The target is a PRC-barrel domain-containing protein from Pseudonocardiaceae.

Target sequence: MDRAAVDRLYDCDVLDRHGRPIGPVAELWVADGRPLWATVRRDGGPTLVPIRGAQVRDRRLVVPVEKREVENAPRVGGRELSEAEQAELYEHYGLRLPEQRLVRYERSTGVSAPTSRPSRRARRPRR

Starting nanobody, numbered sequentially along its chain: QGQLVESGGGLVQPGGSLRLSCADAGDTFSLNTMAWYRQAPGKERELVARIDVFGSADYADFVKGRFTISRDNAKSTLYLQMNSLKPEDTAMYYCARLRVNPRGYSVSYWGQGTRVTVSA

A model of the two together, with the target as the first chain:
């Protein structure tokens, strides 16, 4: 999936498999360059929802889970997801834990597509 | 919703390879989870593979390691690369457009199918 298509997911509201609203996308989590989880803003606080297998229609992301599963999900994921937190999420939703770690997707800020991490020669000392 | 048109089926020897294609004539291909199903003589249709809008794929247990589903959203085309083909892979292969529903997935549209025959 190209970067522009992933960035457009931030405009989506997430719905459960019955079409019940869960909330808007706040963050995306990727493995091997593919979005697999979204953090959704909800009244009970930000919550991670699996989006694998979702259908996209008119800026709505219909996920193959129930809203009550999301309401009962572990409260995890600040800036990063630990290995234990990732395992908790997969267990909660009854999903097979992958070998790859989830990382937060870095959104485009209106500049060129992201490059590789800067080399050590490119690091700037703090002032 | 547009028609789904499969191609690439045929006769192949065991151990051979085929690449199936499915062209979606509609304008919503990139919004849908797509799948390949197959139906052998005297059997029910069964899922072979599916691929979501993000490119994440799931495979039936019998297929793992031999087939690869992929999609090209710019060309509105779904693919199934089939390697190491066996006689038991002989079937009609159908492209399908899926819809999320309360029970998981259902097929919203079936292609007409393309025949794959694996025999010596």
């Amino acid at each position: 999936m190209d970067r522009a298509a992933v960035d457009r997911l931030y405009d989506c509201d997430v719905l459960d498999r019955h079409g019940r609203p869960i909330g808007p996308v706040a963050e995306l989590w990727v493995a091997d360059g593919r979005p697999l989880w979204a953090t959704v803003r909800r009244d009970g606080g930000p919550t991670l929802v699996p989006i694998r297998g979702a259908q996209v229609r008119d800026r709505r992301l219909v996920v193959p889970v129930e809203k009550r599963e999301v309401e009962n999900a572990p409260r995890v994921g600040g800036r990063e997801l630990s290995e234990a937190e990732q395992a908790e999420l997969y267990e909660h939703y009854g999903l097979r834990l992958p070998e790859q770690r989830l990382v937060r997707y870095e959104r485009s800020t209106g500049v060129s597509a992201p490059t590789s991490r800067p080399s050590r020669r490119a690091r700037r000392p703090r002032r | 919703q547009g028609q789904l048109v499969e191609s690439g089926g045929g006769l192949v020897q065991p151990g051979g390879s085929l690449r199936l294609s499915c062209a979606d004539a509609g304008d919503t291909f990139s919004l849908n989870t797509m799948a390949w199903y197959r139906q052998a003589p005297g059997k029910e249709r069964e899922l072979v593979a599916r691929i979501d809008v993000f490119g994440s794929a799931d495979y039936a247990d019998f297929v793992k390691g031999r087939f690869t589903i992929s999609r090209d959203n710019a060309k509105s085309t779904l693919y199934l690369q089939m390697n190491s083909l066996k006689p038991e892979d002989t079937a009609m292969y159908y492209c399908a457009r899926l819809r999320v529903n309360p029970r998981g997935y259902s097929v919203s549209y079936w292609g007409q199918g393309t025949r794959v025959t694996v025999s010596a």

Every structure and binding outcome here is a computer prediction, not a measurement.

## Mutant 1

The binder's N32, in CDR1, hydrogen-bonds to target Q55 and R57, while its D52, in CDR2, bonds to the backbone of target G53. Is N32->D + D52->E favourable or unfavourable for binding?

Unfavourable, the model predicts, and it cannot place this mutant reliably. The longer glutamate may overshoot G53, but either swap could be responsible. The starting design remains the parent sequence.

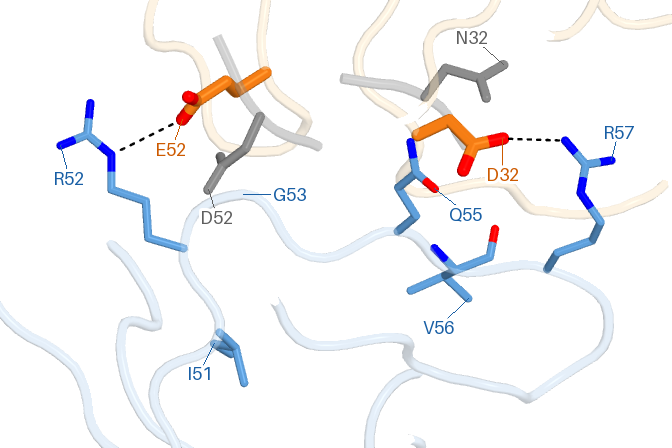
N32->D + D52->E, with old side chains in gray, new ones in orange, and target residues including G53, Q55 and R57 in blue. In every panel, a dashed line is a polar contact in that particular model; the description keeps to bonds found in a majority of the models.

## Mutant 2

In CDR3, the binder's V100 nestles against target R17, V62 and P64. Is V100->Y bad news for binding?

Yes, predicted binding suffers, and the swap is dropped. No trustworthy arrangement emerges, perhaps because a site that fits valine has too little room for an aromatic ring.

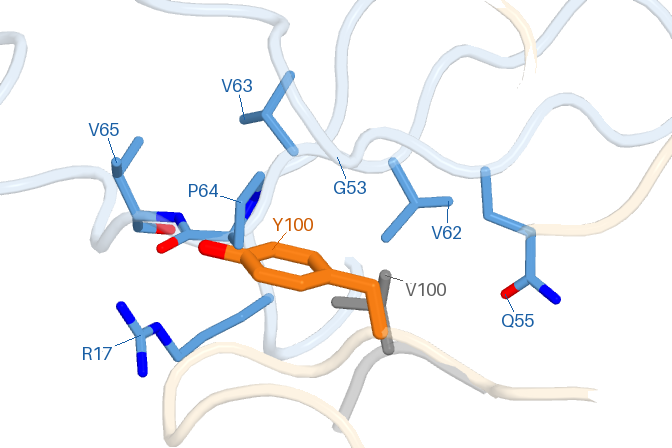
V100->Y laid onto the parent sequence's pose, near target R17, V62 and P64.

## Mutant 3

Next door, the binder's N101 only grazes target R17. Does N101->D push affinity up or down?

Neither direction, by the model's estimate, so the parent sequence stands. Aspartate still hardly reaches R17, which may be why the opposite charge brings no benefit. Elsewhere, the backbone of binder F54 gains a hydrogen bond to target R34.

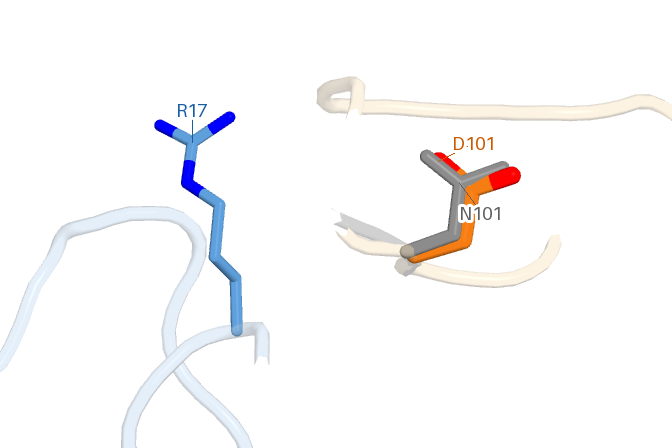
N101->D beside target R17.

## Mutant 4

The binder's Y105, in CDR3, lies against target G53 and hydrogen-bonds to its backbone. Would Y105->A leave binding unaffected?

No, binding is expected to drop, and the binder's placement becomes uncertain. Glycine leaves its backbone exposed for a flat ring to cover, and alanine is probably too small for that job. Tyrosine stays.

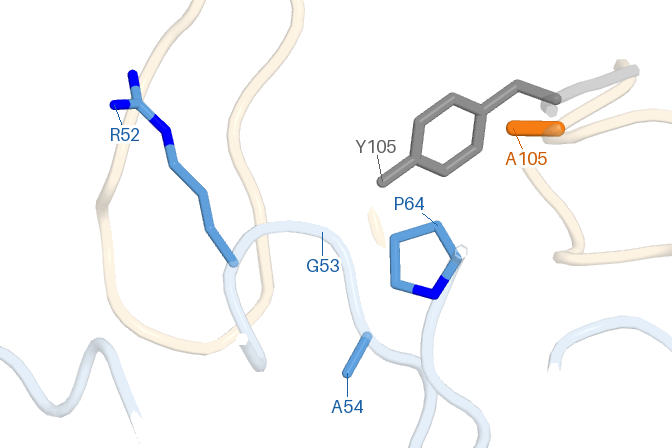
Y105->A with target R52, G53, A54 and P64.

## Mutant 5

In CDR1, the binder's L31 touches target V56 and pairs with it backbone to backbone. In CDR2, the backbone of G55 bonds to target R34. Would the nanobody bind better or worse after L31->I + G55->D?

Worse, according to the prediction, with no dependable complex, so neither swap is kept. The CDR2 turn may need glycine's flexibility, although isoleucine's branching could also be at fault.

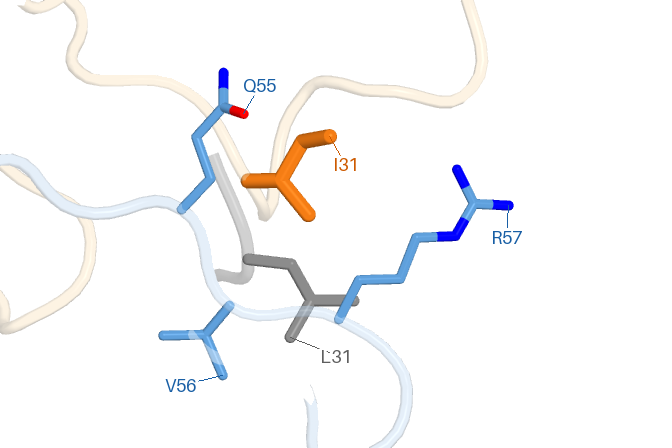
L31->I beside target Q55, V56 and R57.

## Mutant 6

The binder's T33, in CDR1, just brushes target G53 and A54. Does the T33->V mutant hold on more tightly?

Seemingly yes: predicted binding improves, and this becomes the parent sequence. Valine makes the same faint contacts, so they do not explain the gain. Replacing a hydroxyl with a methyl group may suit a sheltered position.

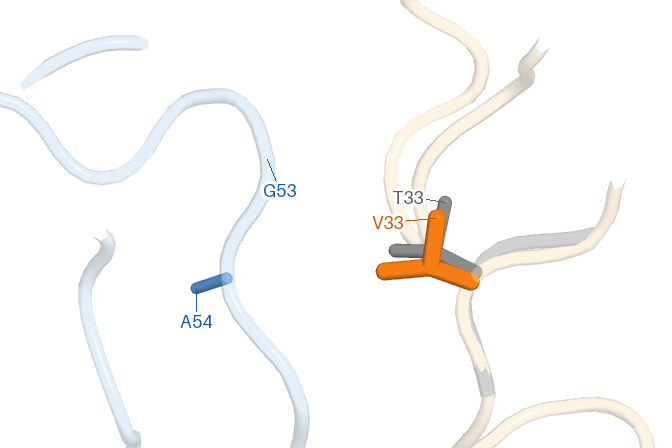
T33->V near target G53 and A54.

## Mutant 7

The binder's D52 bonds to the backbone of target G53, and its R99, in CDR3, sits near another positive charge, target R57. Is D52->E + R99->Y favourable or unfavourable?

Strongly unfavourable in the model, which finds no convincing fit, and the pair is discarded. Both mutants carrying E52 have now lost ground, casting suspicion on its extra length, though neither isolates it.

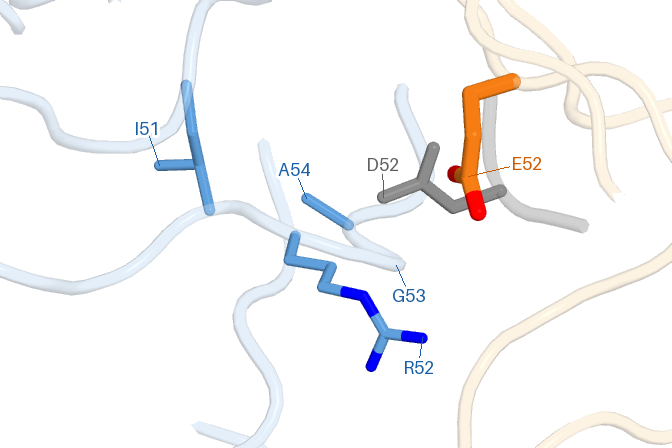
D52->E with target I51, R52, G53 and A54.

## Mutant 8

The binder's S56, in CDR2, rests against target R52, while its S108, in CDR3, has no lasting contact with the target. Is S56->F + S108->D bad news?

Yes, predicted binding suffers badly, and both serines stay. The modelled complex is too uncertain to show whether the new ring, the new charge or both are to blame.

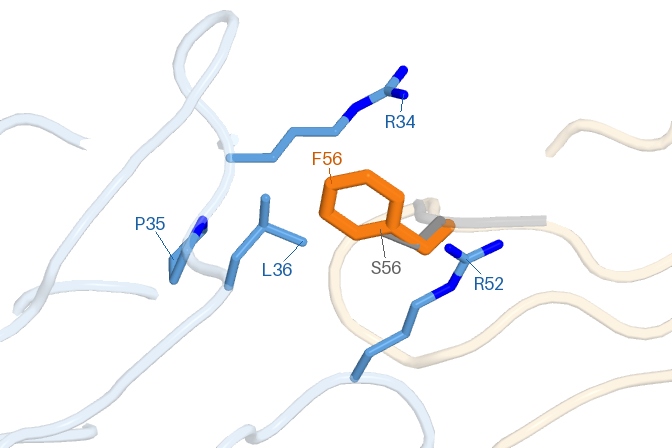
S56->F near target R34, P35, L36 and R52.

## Mutant 9

In CDR2, the binder's V53 makes only glancing contact with target M1, A54 and V56. Which way would you expect V53->I to push affinity?

Up, by a large predicted margin, and the swap joins the parent sequence. Isoleucine now presses against target Q55. Its extra carbon plausibly fills a gap while preserving valine's branched, hydrophobic character.

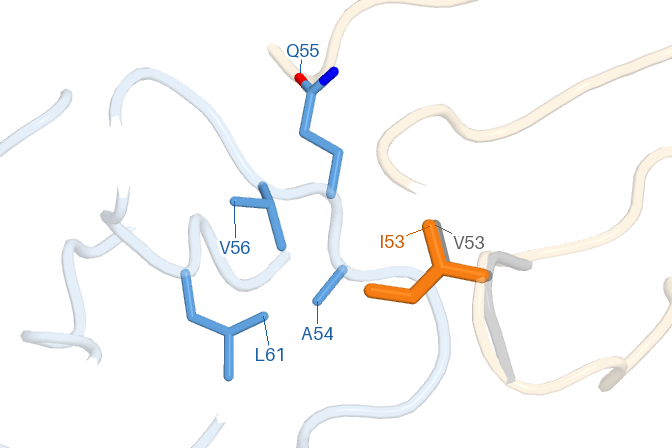
V53->I with target A54, Q55, V56 and L61.

## Mutant 10

The binder's F54, in CDR2, sits among target M1, L9, P35 and I51, and its backbone bonds to target R34. Is it true that F54->E would leave binding unaffected?

No, computed binding falls steeply, leaving no reliable picture of the complex. That patch is hydrophobic, so glutamate probably loses the ring's packing and pays to bury a charge as well. Phenylalanine is retained.

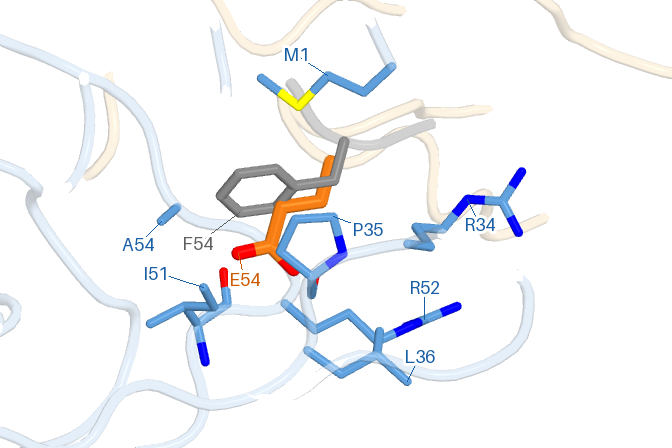
F54->E laid onto the parent sequence's pose, near target M1, R34, P35 and I51.

## Mutant 11

The binder's V100 now contacts target R17, Q55, V62 and P64, with backbone bonds to Q55 and R57. Its Y105 bonds to target G53. Would binding be better or worse after V100->I + Y105->F?

Neither; it is predicted to be similar, so the parent sequence holds. I100 also reaches target A54 and V63 but loses the R57 bond, and F105 lies on G53 without a hydrogen bond. Binder V33 settles against G53, while R99 stops leaning on R57. The gains and losses may cancel.

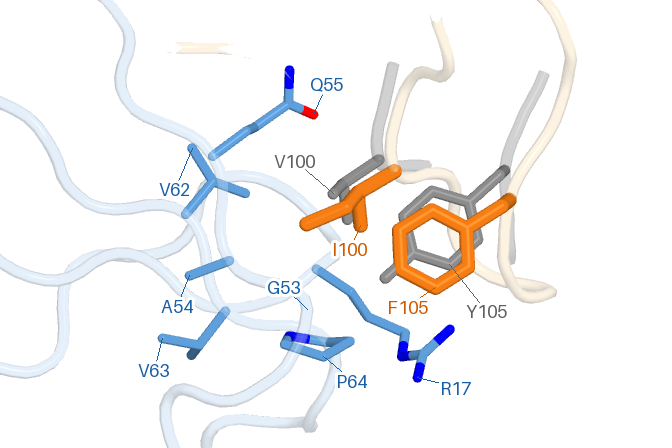
V100->I + Y105->F with target R17, G53, Q55, V62 and P64.

## Mutant 12

The binder's V33 skims target G53, A54 and Q55, and its L98, in CDR3, scarcely meets Q55. Does V33->M + L98->N give a tighter hold?

Seemingly not; the modelled grip loosens, and the pair is set aside. M33 contacts G53 and the backbone of N98 bonds to Q55, while binder R99 loses its packing with target R57. Methionine's bulk or the loss of hydrophobic leucine may unsettle the binder's loops despite the added contacts.

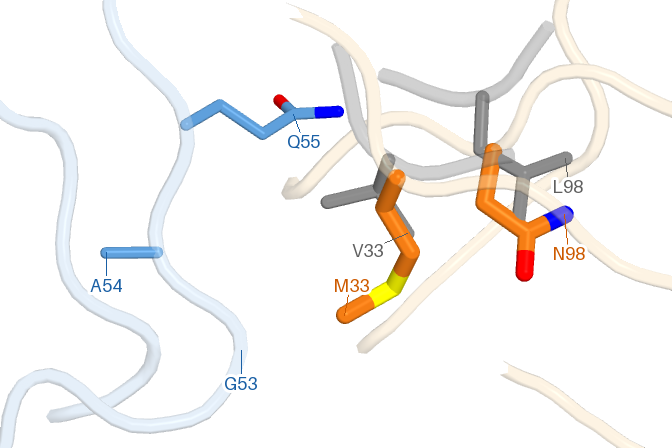
V33->M + L98->N near target G53, A54 and Q55.

## Mutant 13

The binder's R99 lies against target R57, positive beside positive. Is R99->Q favourable or unfavourable?

Neither; it looks neutral in the prediction, and arginine stays. Glutamine only brushes target Q55 and R57, so any relief from repulsion may be offset by lost packing.

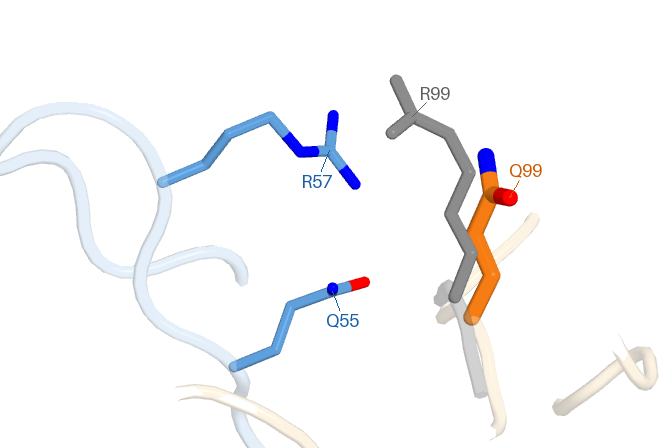
R99->Q beside target Q55 and R57.

## Mutant 14

The binder's L31 rests on target V56 with their backbones paired, and its Y105 bonds to target G53. Does L31->H + Y105->F spell trouble?

No, the forecast is neutral, and the parent sequence is unchanged. H31 keeps both V56 contacts, as a backbone bond needs no particular side chain. Binder F105 and V33 lie against G53, and N32 gains a bond to target Q55. Tyrosine's hydroxyl again looks dispensable, though compensation is possible.

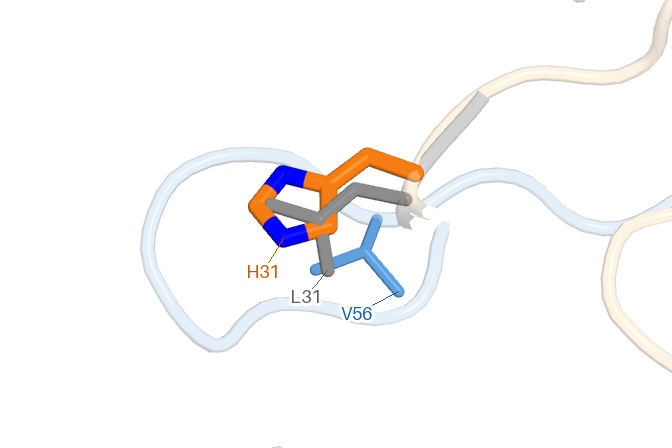
L31->H beside target V56.

## Mutant 15

The binder's S56 touches target R52, and its N101 hardly reaches target R17. Does S56->W + N101->G send affinity up or down?

Up, the model says, and both swaps enter the parent sequence. W56 spreads across target A31, R34, L36 and R52 and hydrogen-bonds to the backbone of P35. G101 remains marginal, and binder F54 loses its backbone bond to R34. Tryptophan's broad ring and NH donor offer a likely explanation, but glycine may contribute.

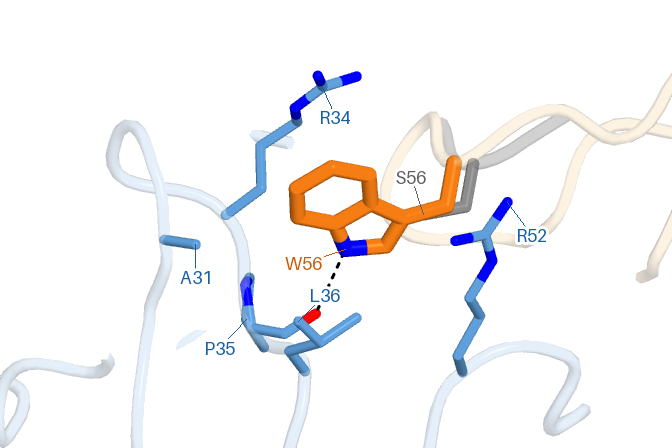
S56->W with target A31, R34, P35, L36 and R52.

## Mutant 16

The binder's W56 now engages target A31, R34, P35, L36 and R52. Would W56->I leave binding as it is?

No, predicted binding drops, so tryptophan stays. Isoleucine reaches only R52, and the backbone bonds from binder G55 to target R34 and from binder A57 to target R52 disappear. This single swap suggests that tryptophan's reach and hydrogen bond matter beyond simple hydrophobicity.

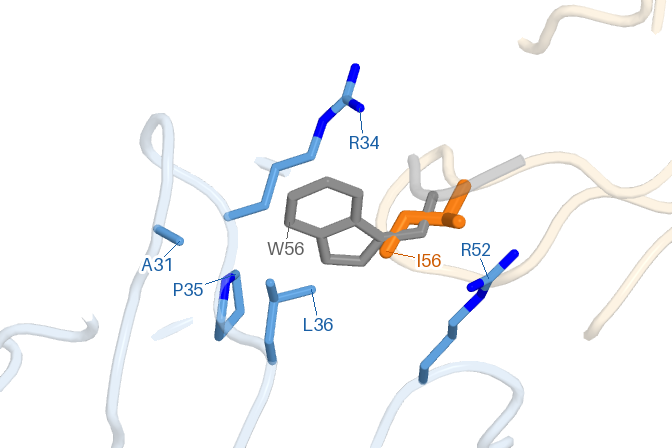
W56->I with target A31, R34, P35, L36 and R52.

## Mutant 17

The binder's D52 touches and bonds to target G53, while its R99 leans on target R57. Would binding be better or worse after D52->L + R99->H?

Far worse, as computed, and neither swap is kept. L52 trades G53 for contact with target R52, and H99 hydrogen-bonds to R57. Binder I53 gains packing with target A54 and Q55, while V100 loses target R17. Since position 99 tolerates glutamine, the missing aspartate bond is the likelier cause, though this remains an inference.

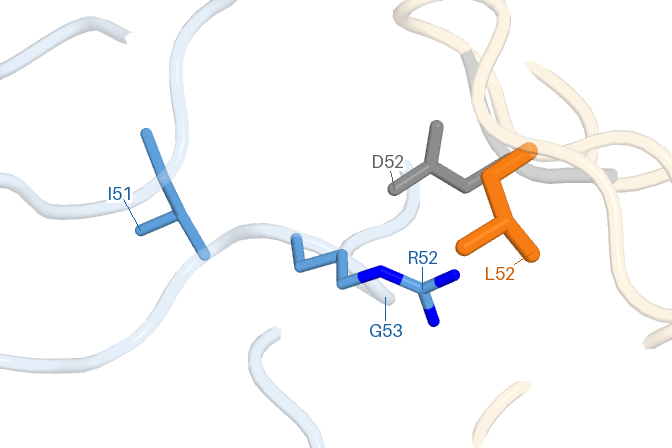
D52->L near target I51, R52 and G53.

## What the predictions favour

The best design overall is mutant 15, which carries T33->V + V53->I + S56->W + N101->G. It is predicted to bind far better than the start, with a confidently modelled interface.

Its sequence: QGQLVESGGGLVQPGGSLRLSCADAGDTFSLNVMAWYRQAPGKERELVARIDIFGWADYADFVKGRFTISRDNAKSTLYLQMNSLKPEDTAMYYCARLRVGPRGYSVSYWGQGTRVTVSA

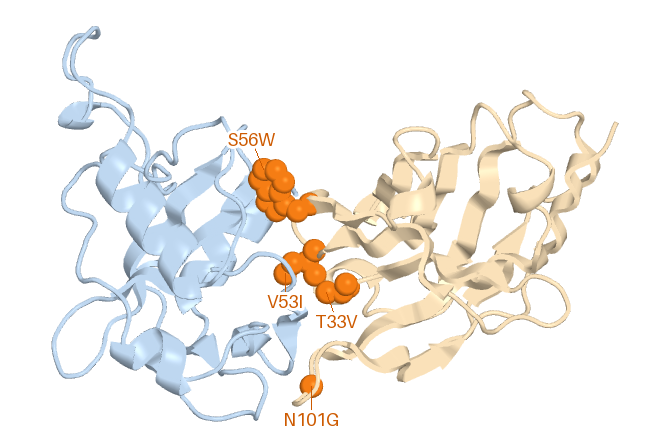
The whole final complex, with the target in pale blue, the binder in pale orange and side chains that differ from the start as orange spheres.

So what does this target want? The predictions put much of the load on the binder's CDR2. They favour isoleucine over valine at 53, phenylalanine at 54 for the hydrophobic patch of target M1, L9, P35 and I51, and tryptophan at 56 for the surface around target R34 and L36. Polar contacts frame these residues: binder D52 bonds to target G53, the backbones of G55 and A57 bond to target R34 and R52, and binder D58, never varied here, forms a salt bridge with R52.

In the binder's other loops, the predictions favour valine at 33, a branched aliphatic residue at 100 against target V62 and P64, and an aromatic ring at 105 over target G53. Binder L31 and N32 hold the target strand at V56 and Q55. Positions 99 and 101 appear more forgiving.

The clearest things to avoid are glutamate at 54, tyrosine at 100, alanine at 105 and trading W56 for isoleucine. Replacing D52 also looks risky: every mutant that does so is predicted to bind worse, although each carries a second swap.